# Side-chain replacements in a minibinder against an Alistipes LEA-2 protein

A phenylalanine near the target's C-terminus lies against both helices of the starting design, an 80-residue minibinder. The target is a late embryogenesis abundant protein LEA-2 subgroup domain-containing protein from Alistipes.

Target sequence: MKRLHILCLALLAAATLSGCHRYLAREVRIVPKDIETYGSAGADVTLHVANRGGRPLRFEAAALSLAYDGGEVLRATLRDTVTVASGWEGDVRMRCRLRVPDRAALYAVQRKLQRAETQRMTVSFALRLRVGDAVKKIGRRRMPLSDFLNTFGLRPEDLLTDSE

Starting binder sequence: EEEEEEDEEEERRTEILFAIVLNTIIKLLFVIFISAIFYFLDGGDDDEGRREARRFIRRAFRSLRDDERLAAELLEEEES

Predicted starting complex, target first:
Amino acid sequence: MKRLHILCLALLAAATLSGCHRYLAREVRIVPKDIETYGSAGADVTLHVANRGGRPLRFEAAALSLAYDGGEVLRATLRDTVTVASGWEGDVRMRCRLRVPDRAALYAVQRKLQRAETQRMTVSFALRLRVGDAVKKIGRRRMPLSDFLNTFGLRPEDLLTDSE
Amino acid sequence: EEEEEEDEEEERRTEILFAIVLNTIIKLLFVIFISAIFYFLDGGDDDEGRREARRFIRRAFRSLRDDERLAAELLEEEES
Repeated sequence: MKRLHILCLALLAAATLSGCHRYLAREVRIVPKDIETYGSAGADVTLHVANRGGRPLRFEAAALSLAYDGGEVLRATLRDTVTVASGWEGDVRMRCRLRVPDRAALYAVQRKLQRAETQRMTVSFALRLRVGDAVKKIGRRRMPLSDFLNTFGLRPEDLLTDSE
Repeated sequence: EEEEEEDEEEERRTEILFAIVLNTIIKLLFVIFISAIFYFLDGGDDDEGRREARRFIRRAFRSLRDDERLAAELLEEEES
């Protein structure tokens, strides 16, 4: 019952957004495959994408950052638009540029994460996705890392074990 | 001569440590990004989508712990 009401609200929101959400829910599957870094210059994310419908998908812009205590520690941005043709299925490579403003801050954050200390850590992300002629924007600014993990039923200490 | 060799080895170890730490953190960030995509594509209401995102996050952190173990081994070798 609650899922049906939430689904109805989501369908209403999709109708106001030119049907992007319905197309993505019905015609598109995305499965993450791999993440590869090459120094401090960049990272590649490989996704398996199935686009079964008649509309092309375009990943037009993407940005992701981690901050500690308000200071940016690491930022990644998509270099190039990625297009997935209508009716196409396969692996796509999303090439990203990296920025590390302060190596010492990165080391400090790494040490805190080793101890499951997520206080004062925030994530920001933004994605501009085009479905045919319609645009969907997804993003959060300065979201506490612990809140993000909690969205998926995870506490920081759950990340220290392999149980599941 | 000996001093120069020690400086080159220390510089190499420092760059390896930086690469491992960067790789660890950036994988976490992309796990966060991809998990957010799953959340928005499913409308935040699909139990299967949430379970898949949770599984992906755990796998990524398992990989991060392996990278941390390598970094710790490098630091211990430097002290010996």

The structures and binding effects described here may be plausible, but all are computed and none is measured. Each round makes one replacement in the parent, the best design up to that point.

## Round 1: V21Q

Once V21Q is introduced, the predicted interaction between binder and target weakens. In the parent, V21 of helix 1 rests against target L106, Y107 and Q110. The variant cannot be placed reliably, so its contacts are unknown, but a longer, polar side chain probably suits this largely nonpolar patch poorly. Valine stays.

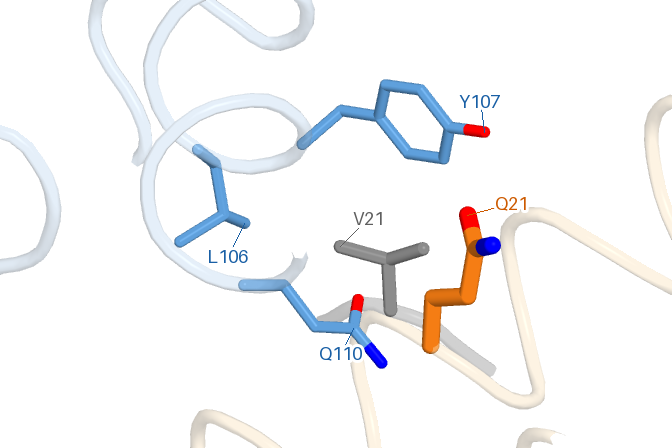
V21Q, with the old side chain in gray, the new one in orange and target L106, Y107 and Q110 in blue. These views use one predicted model apiece and draw its polar contacts as dashes; the text goes by what most predictions agree on, which may be fewer bonds.

## Round 2: I25V

Under I25V, computed affinity holds roughly steady. Valine reaches the same target residues from helix 1 as isoleucine does, L74, L106 and Q110, which suggests that the extra carbon adds little. The parent is retained.

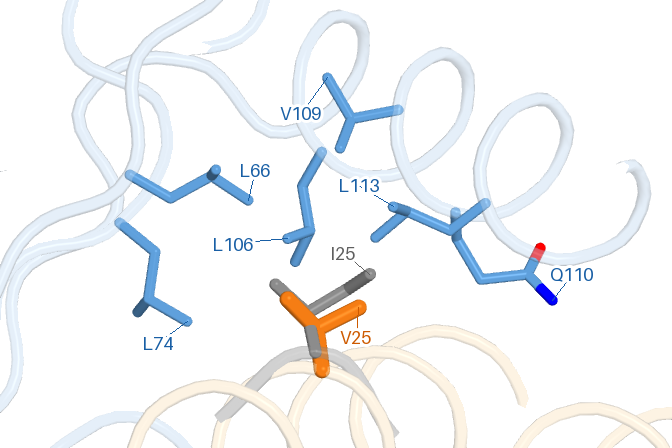
I25V among target L74, L106, Q110 and their neighbours.

## Round 3: F18I

F18I is flagged for a predicted loss of affinity. Binder F18, in helix 1, lies among target S40, V100, R103, L106 and Y107. No dependable bound structure emerges for the variant, although a smaller, branched side chain plausibly covers less of this surface than a flat ring. The replacement is dropped.

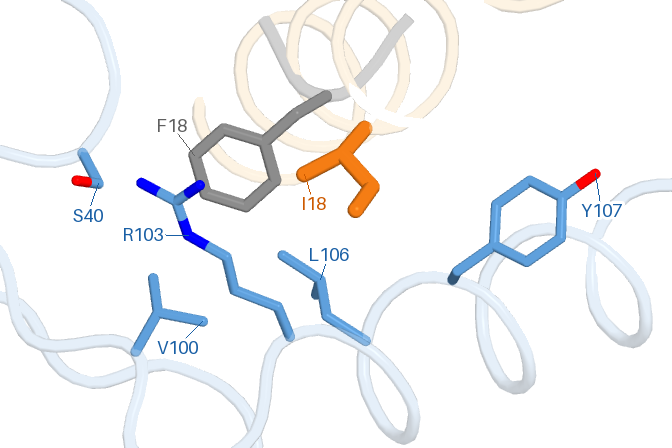
F18I with target S40, V100, R103, L106 and Y107.

## Round 4: I26L

Next to the parent, the I26L variant is predicted to bind better. This helix 1 position keeps target L74 and L98 and trades T37 for I35. Binder L22 picks up target T37, and binder N23 gains a hydrogen bond to the backbone of target I35, while binder F33 loses target F125. Moving the branch point outward may let the helix settle more comfortably against the target's strands. I26L is carried forward.

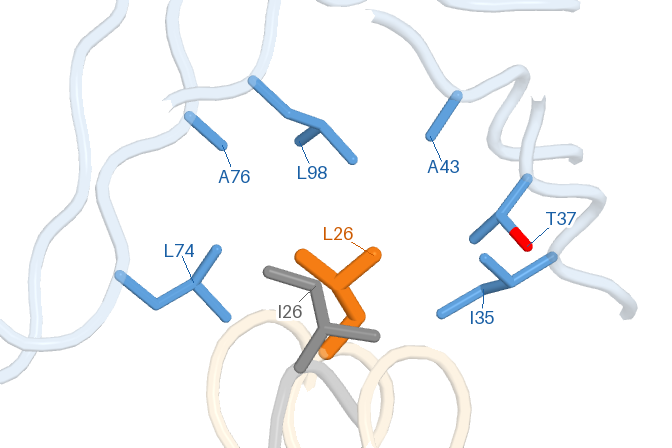
I26L beside target I35, T37, L74 and L98.

## Round 5: F18I

The model suggests that F18I, now made alongside L26, leaves affinity far lower than before. The ring's contacts around target R103 and Y107 again give way to an uncertain placement, so the leucine evidently does not compensate. The parent keeps F18.

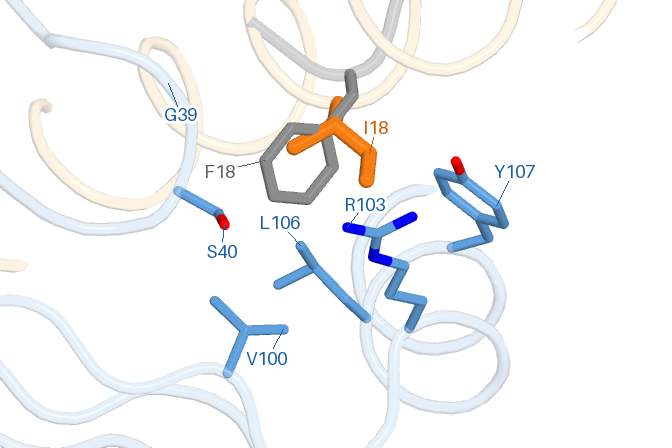
F18I near target G39, S40, R103 and Y107.

## Round 6: Y39W

With Y39W in place, the modelled interaction weakens. Both rings, late in helix 1, touch target T151 and F152, so the larger indole finds no new partner. Binder F40 loses target F148, binder F33 exchanges target A62 for F125, and binder F30 gains target I35. The added bulk may disturb nearby packing, and tyrosine is kept.

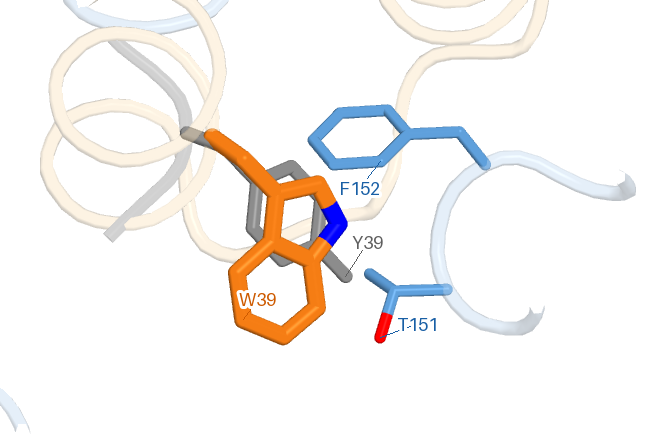
Y39W against target T151 and F152.

## Round 7: V31A

Under V31A, predicted affinity goes up. Neither residue at this helix 1 position makes a lasting target contact, so the effect appears indirect. Binder L41, I57 and F61 gain target K137, L149 and L113, respectively, while binder L29 loses target L66. Alanine favors a helix more than valine does, and its small size may ease the seating of both helices. The variant becomes the parent.

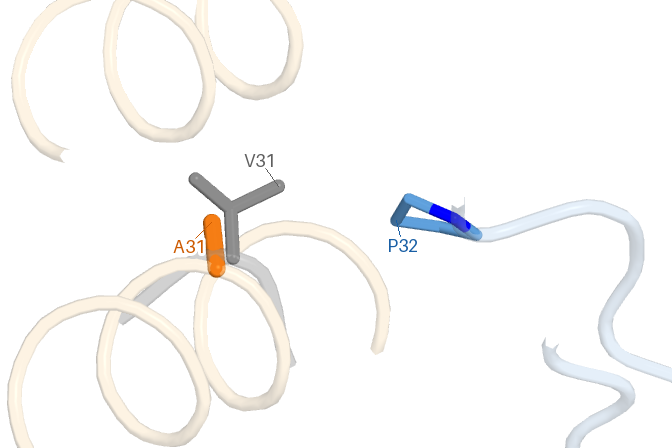
V31A shown with target P32.

## Round 8: R58E

R58E registers as making little difference to predicted affinity. The helix 2 arginine hydrogen-bonds to the backbone of target D158 and S163 and touches E164, whereas glutamate only grazes target L154. The salt bridge from binder R62 to target D162 also disappears. These polar links to the target's tail seem to contribute little, perhaps because water competes for them. The parent is unchanged.

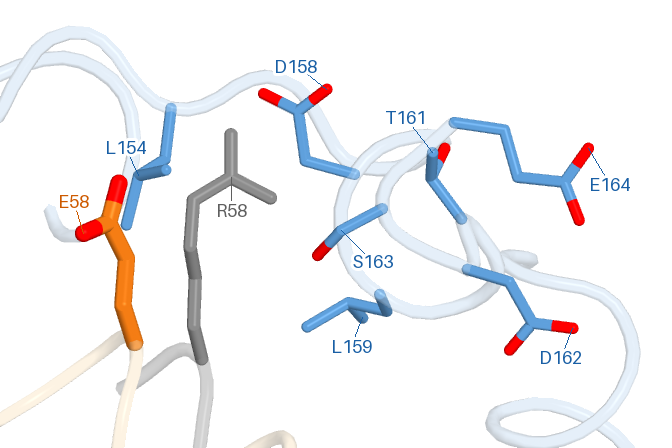
R58E with target L154, D158, S163 and E164.

## Round 9: I57V

Compared with the parent, the I57V variant is expected to bind far worse. From helix 2, isoleucine spans target L149, F152 and L154, but valine reaches only L154. Several helix 1 contacts also shift. Removing a single carbon probably leaves this hydrophobic cluster underfilled, and I57 stays.

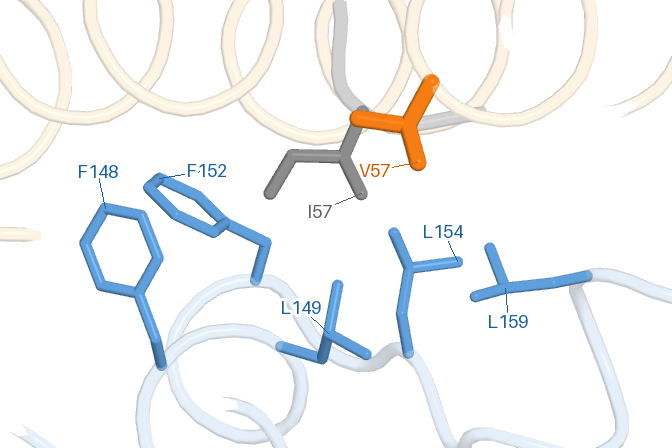
I57V among target L149, F152 and L154.

## Round 10: L64I

The model suggests that L64I leaves affinity higher than before. This helix 2 position keeps its backbone hydrogen bond to target Q114 and now also nestles against target L113 and Q114, possibly because isoleucine carries its bulk nearer the backbone. Elsewhere, binder L17, A36 and R58 gain target Y107, F148 and L154, respectively, while binder I32 and I57 shed some contacts. L64I joins the parent.

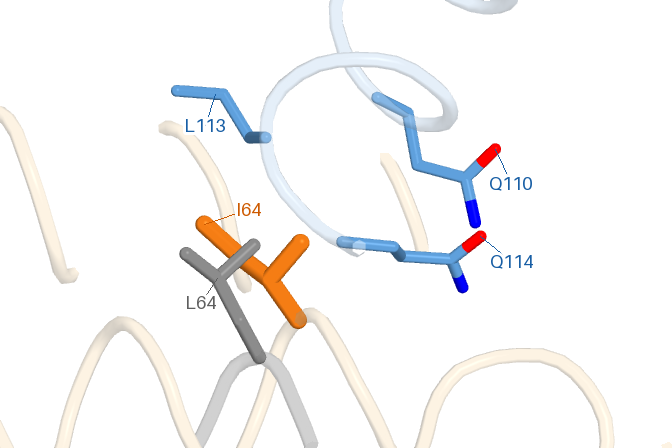
L64I beside target Q110, L113 and Q114.

## Round 11: D42R

Once D42R is introduced, the computed interaction weakens sharply. Binder D42, in the loop between the helices, touches target R22 and L24 and hydrogen-bonds to the backbone of L24 and A25. Arginine merely brushes target H21, V28 and R29. A short carboxylate can accept hydrogen bonds from backbone amides, while arginine cannot and may also be repelled by the target's nearby arginines. Aspartate is retained.

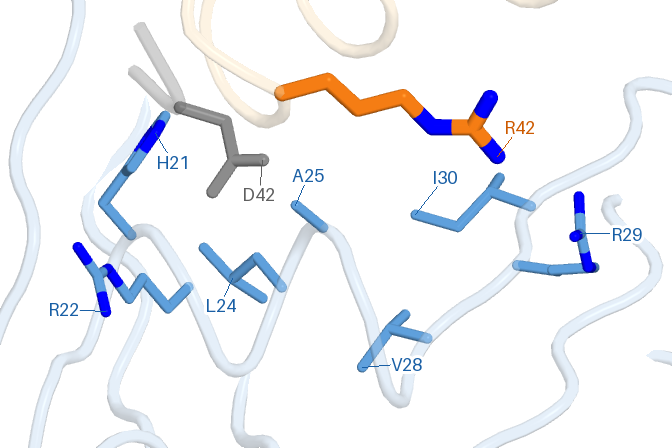
D42R with target H21, R22, L24, A25, V28 and R29.

## Round 12: F18I

F18I, applied to the current parent, is flagged for a large predicted loss of affinity. This time the contacts can be read: isoleucine keeps target R103 and Y107 but misses S40, V100 and L106. The salt bridge from binder E15 to target R103 is also lost. This supports the idea that isoleucine cannot fill the pocket, and the variant is discarded.

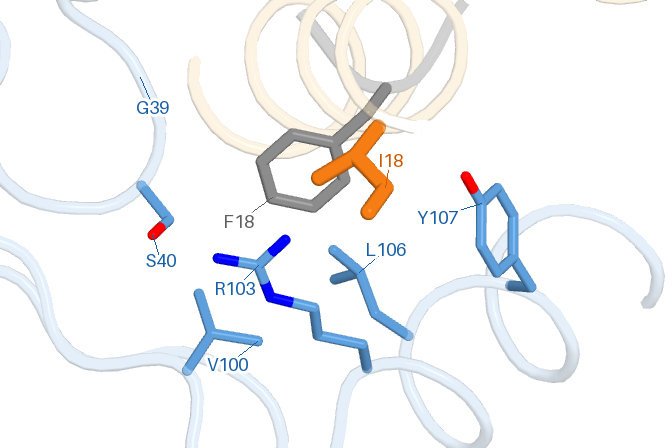
F18I amid target S40, V100, R103, L106 and Y107.

## Round 13: F40V

Next to the parent, the F40V variant binds far worse in the prediction. Near the end of helix 1, phenylalanine touches target F125, I138, R140 and F148, and valine retains only I138. The ring likely bridges the target's strands and an adjoining helix across a gap too wide for valine. F40 stays.

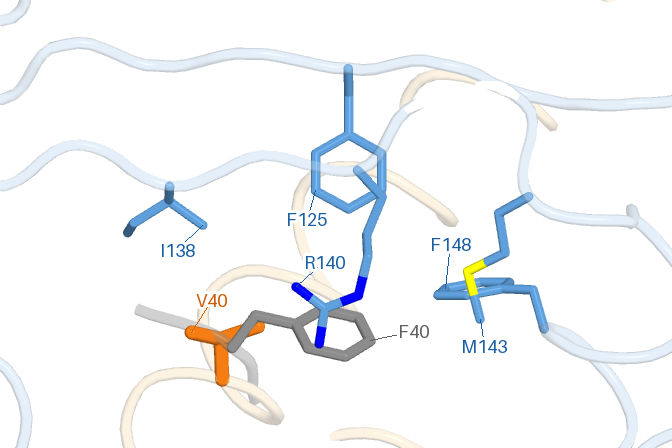
F40V with target F125, I138, R140 and F148.

## Round 14: K27Y

Modelling suggests that K27Y leaves affinity much lower than before. Both side chains lean from helix 1 onto target I35, so the direct contacts do not explain the drop. Among other shifts, binder N23 loses its hydrogen bond to the backbone of target I35, which could reflect crowding by the rigid ring. Lysine is kept.

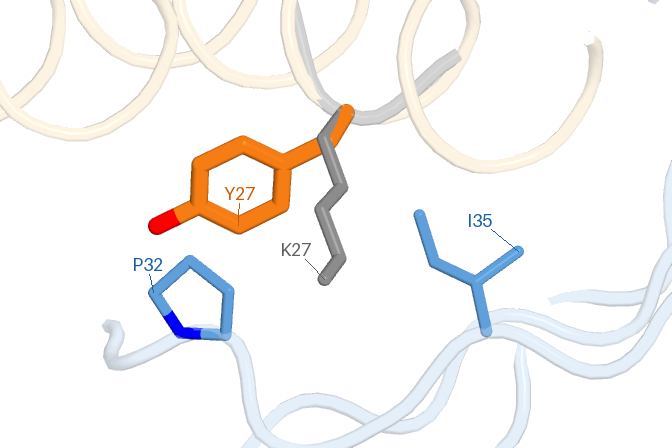
K27Y beside target P32 and I35.

## Round 15: I32L

With I32L introduced, the predicted interaction weakens greatly. Either isomer contacts target F148 from helix 1. Farther off, binder F33, L41 and D42 lose target A62, L129 and R22, respectively, while other contacts form. Altered branching may shift the helix, but the size of the loss has no clear explanation. The parent keeps I32.

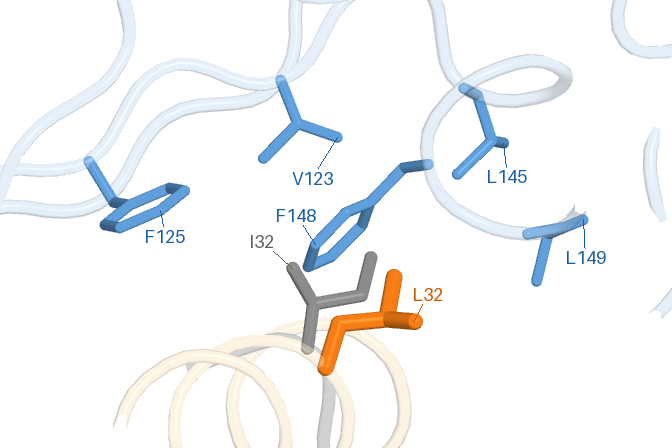
I32L near target V123, F125 and F148.

## Round 16: F18W

Under F18W, computed affinity goes down steeply. Tryptophan holds target S40 and R103 but gives up V100, L106 and Y107. The indole is probably too large to sit as phenylalanine does. Taken with the isoleucine results, this suggests a pocket that selects for shape as well as hydrophobicity. F18 remains.

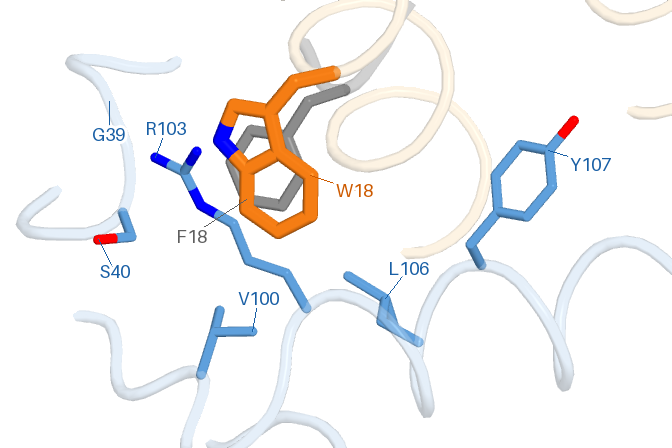
F18W with target S40, V100, R103, L106 and Y107.

## Round 17: A53W

A53W draws a flag for a large predicted fall in affinity. The helix 2 alanine touches only target F152. Tryptophan adds target I30, V31 and P32, with a hydrogen bond to the I30 backbone, but binder I34 loses target P32 and binder F38 loses target A25. The ring may win its contacts by intruding where helix 1 already fits. The replacement is not kept.

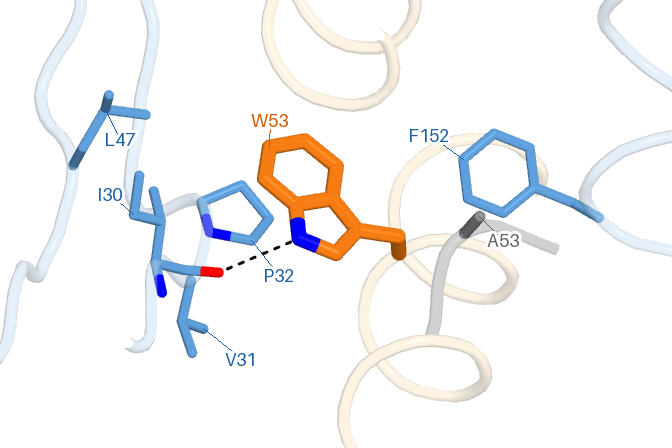
A53W among target I30, V31, P32 and F152.

## Round 18: D67V

Set beside the parent, the D67V variant is predicted to bind about equally well. Late in helix 2, aspartate's hydrogen bond to target Q110 becomes a packing contact between valine and the same residue. Along with small gains and losses elsewhere, the exchange appears to balance out. The parent stands.

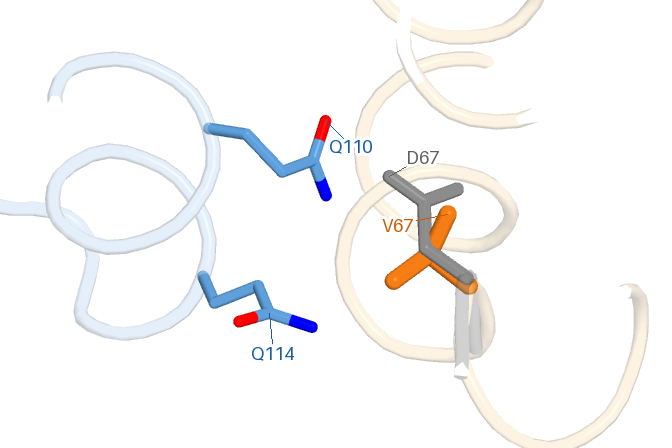
D67V beside target Q110 and Q114.

## The resulting design

The best design is the one from round 10. It carries I26L, V31A and L64I, has a confidently modelled interface and is predicted to bind far better than the start.

Final binder sequence: EEEEEEDEEEERRTEILFAIVLNTILKLLFAIFISAIFYFLDGGDDDEGRREARRFIRRAFRSIRDDERLAAELLEEEES

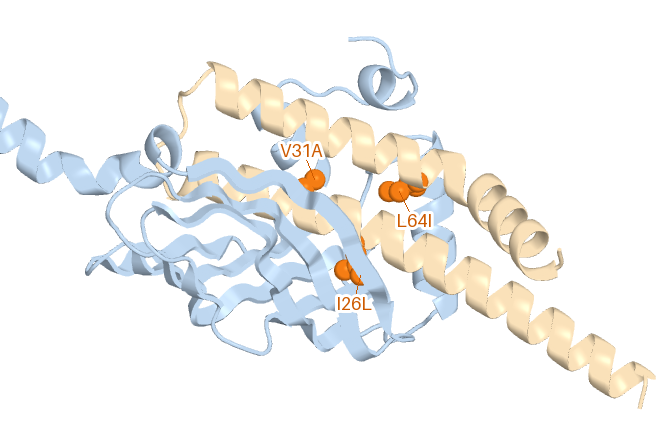
The whole final complex, with the target in pale blue, the binder in pale orange and the side chains from I26L, V31A and L64I as orange spheres.

## What this target wants from a binder

The predictions favor a long, hydrophobic helix 1 with an aromatic anchor toward each end. Binder F18 suits the pocket around target V100, L106 and Y107, and binder F40 spans target F125, I138 and F148. Between the anchors, the binder does better with leucine at 26, lysine at 27, alanine at 31, isoleucine at 32 and tyrosine at 39 than with the one alternative seen at each. The connecting loop favors a short hydrogen-bond acceptor, D42, against the backbone of target L24 and A25.

On helix 2, the predictions favor a small residue at 53 beside target F152, isoleucine at 57 against target L149 and L154, and isoleucine at 64 against target L113 and Q114. The binder tolerates I25V, R58E and D67V without clear benefit.

The predictions argue against glutamine at binder position 21, arginine at 42, smaller side chains at 18, 40 or 57, and tryptophan at 18, 39 or 53. They also argue against treating leucine and isoleucine as interchangeable, since the preferred isomer depends on the position.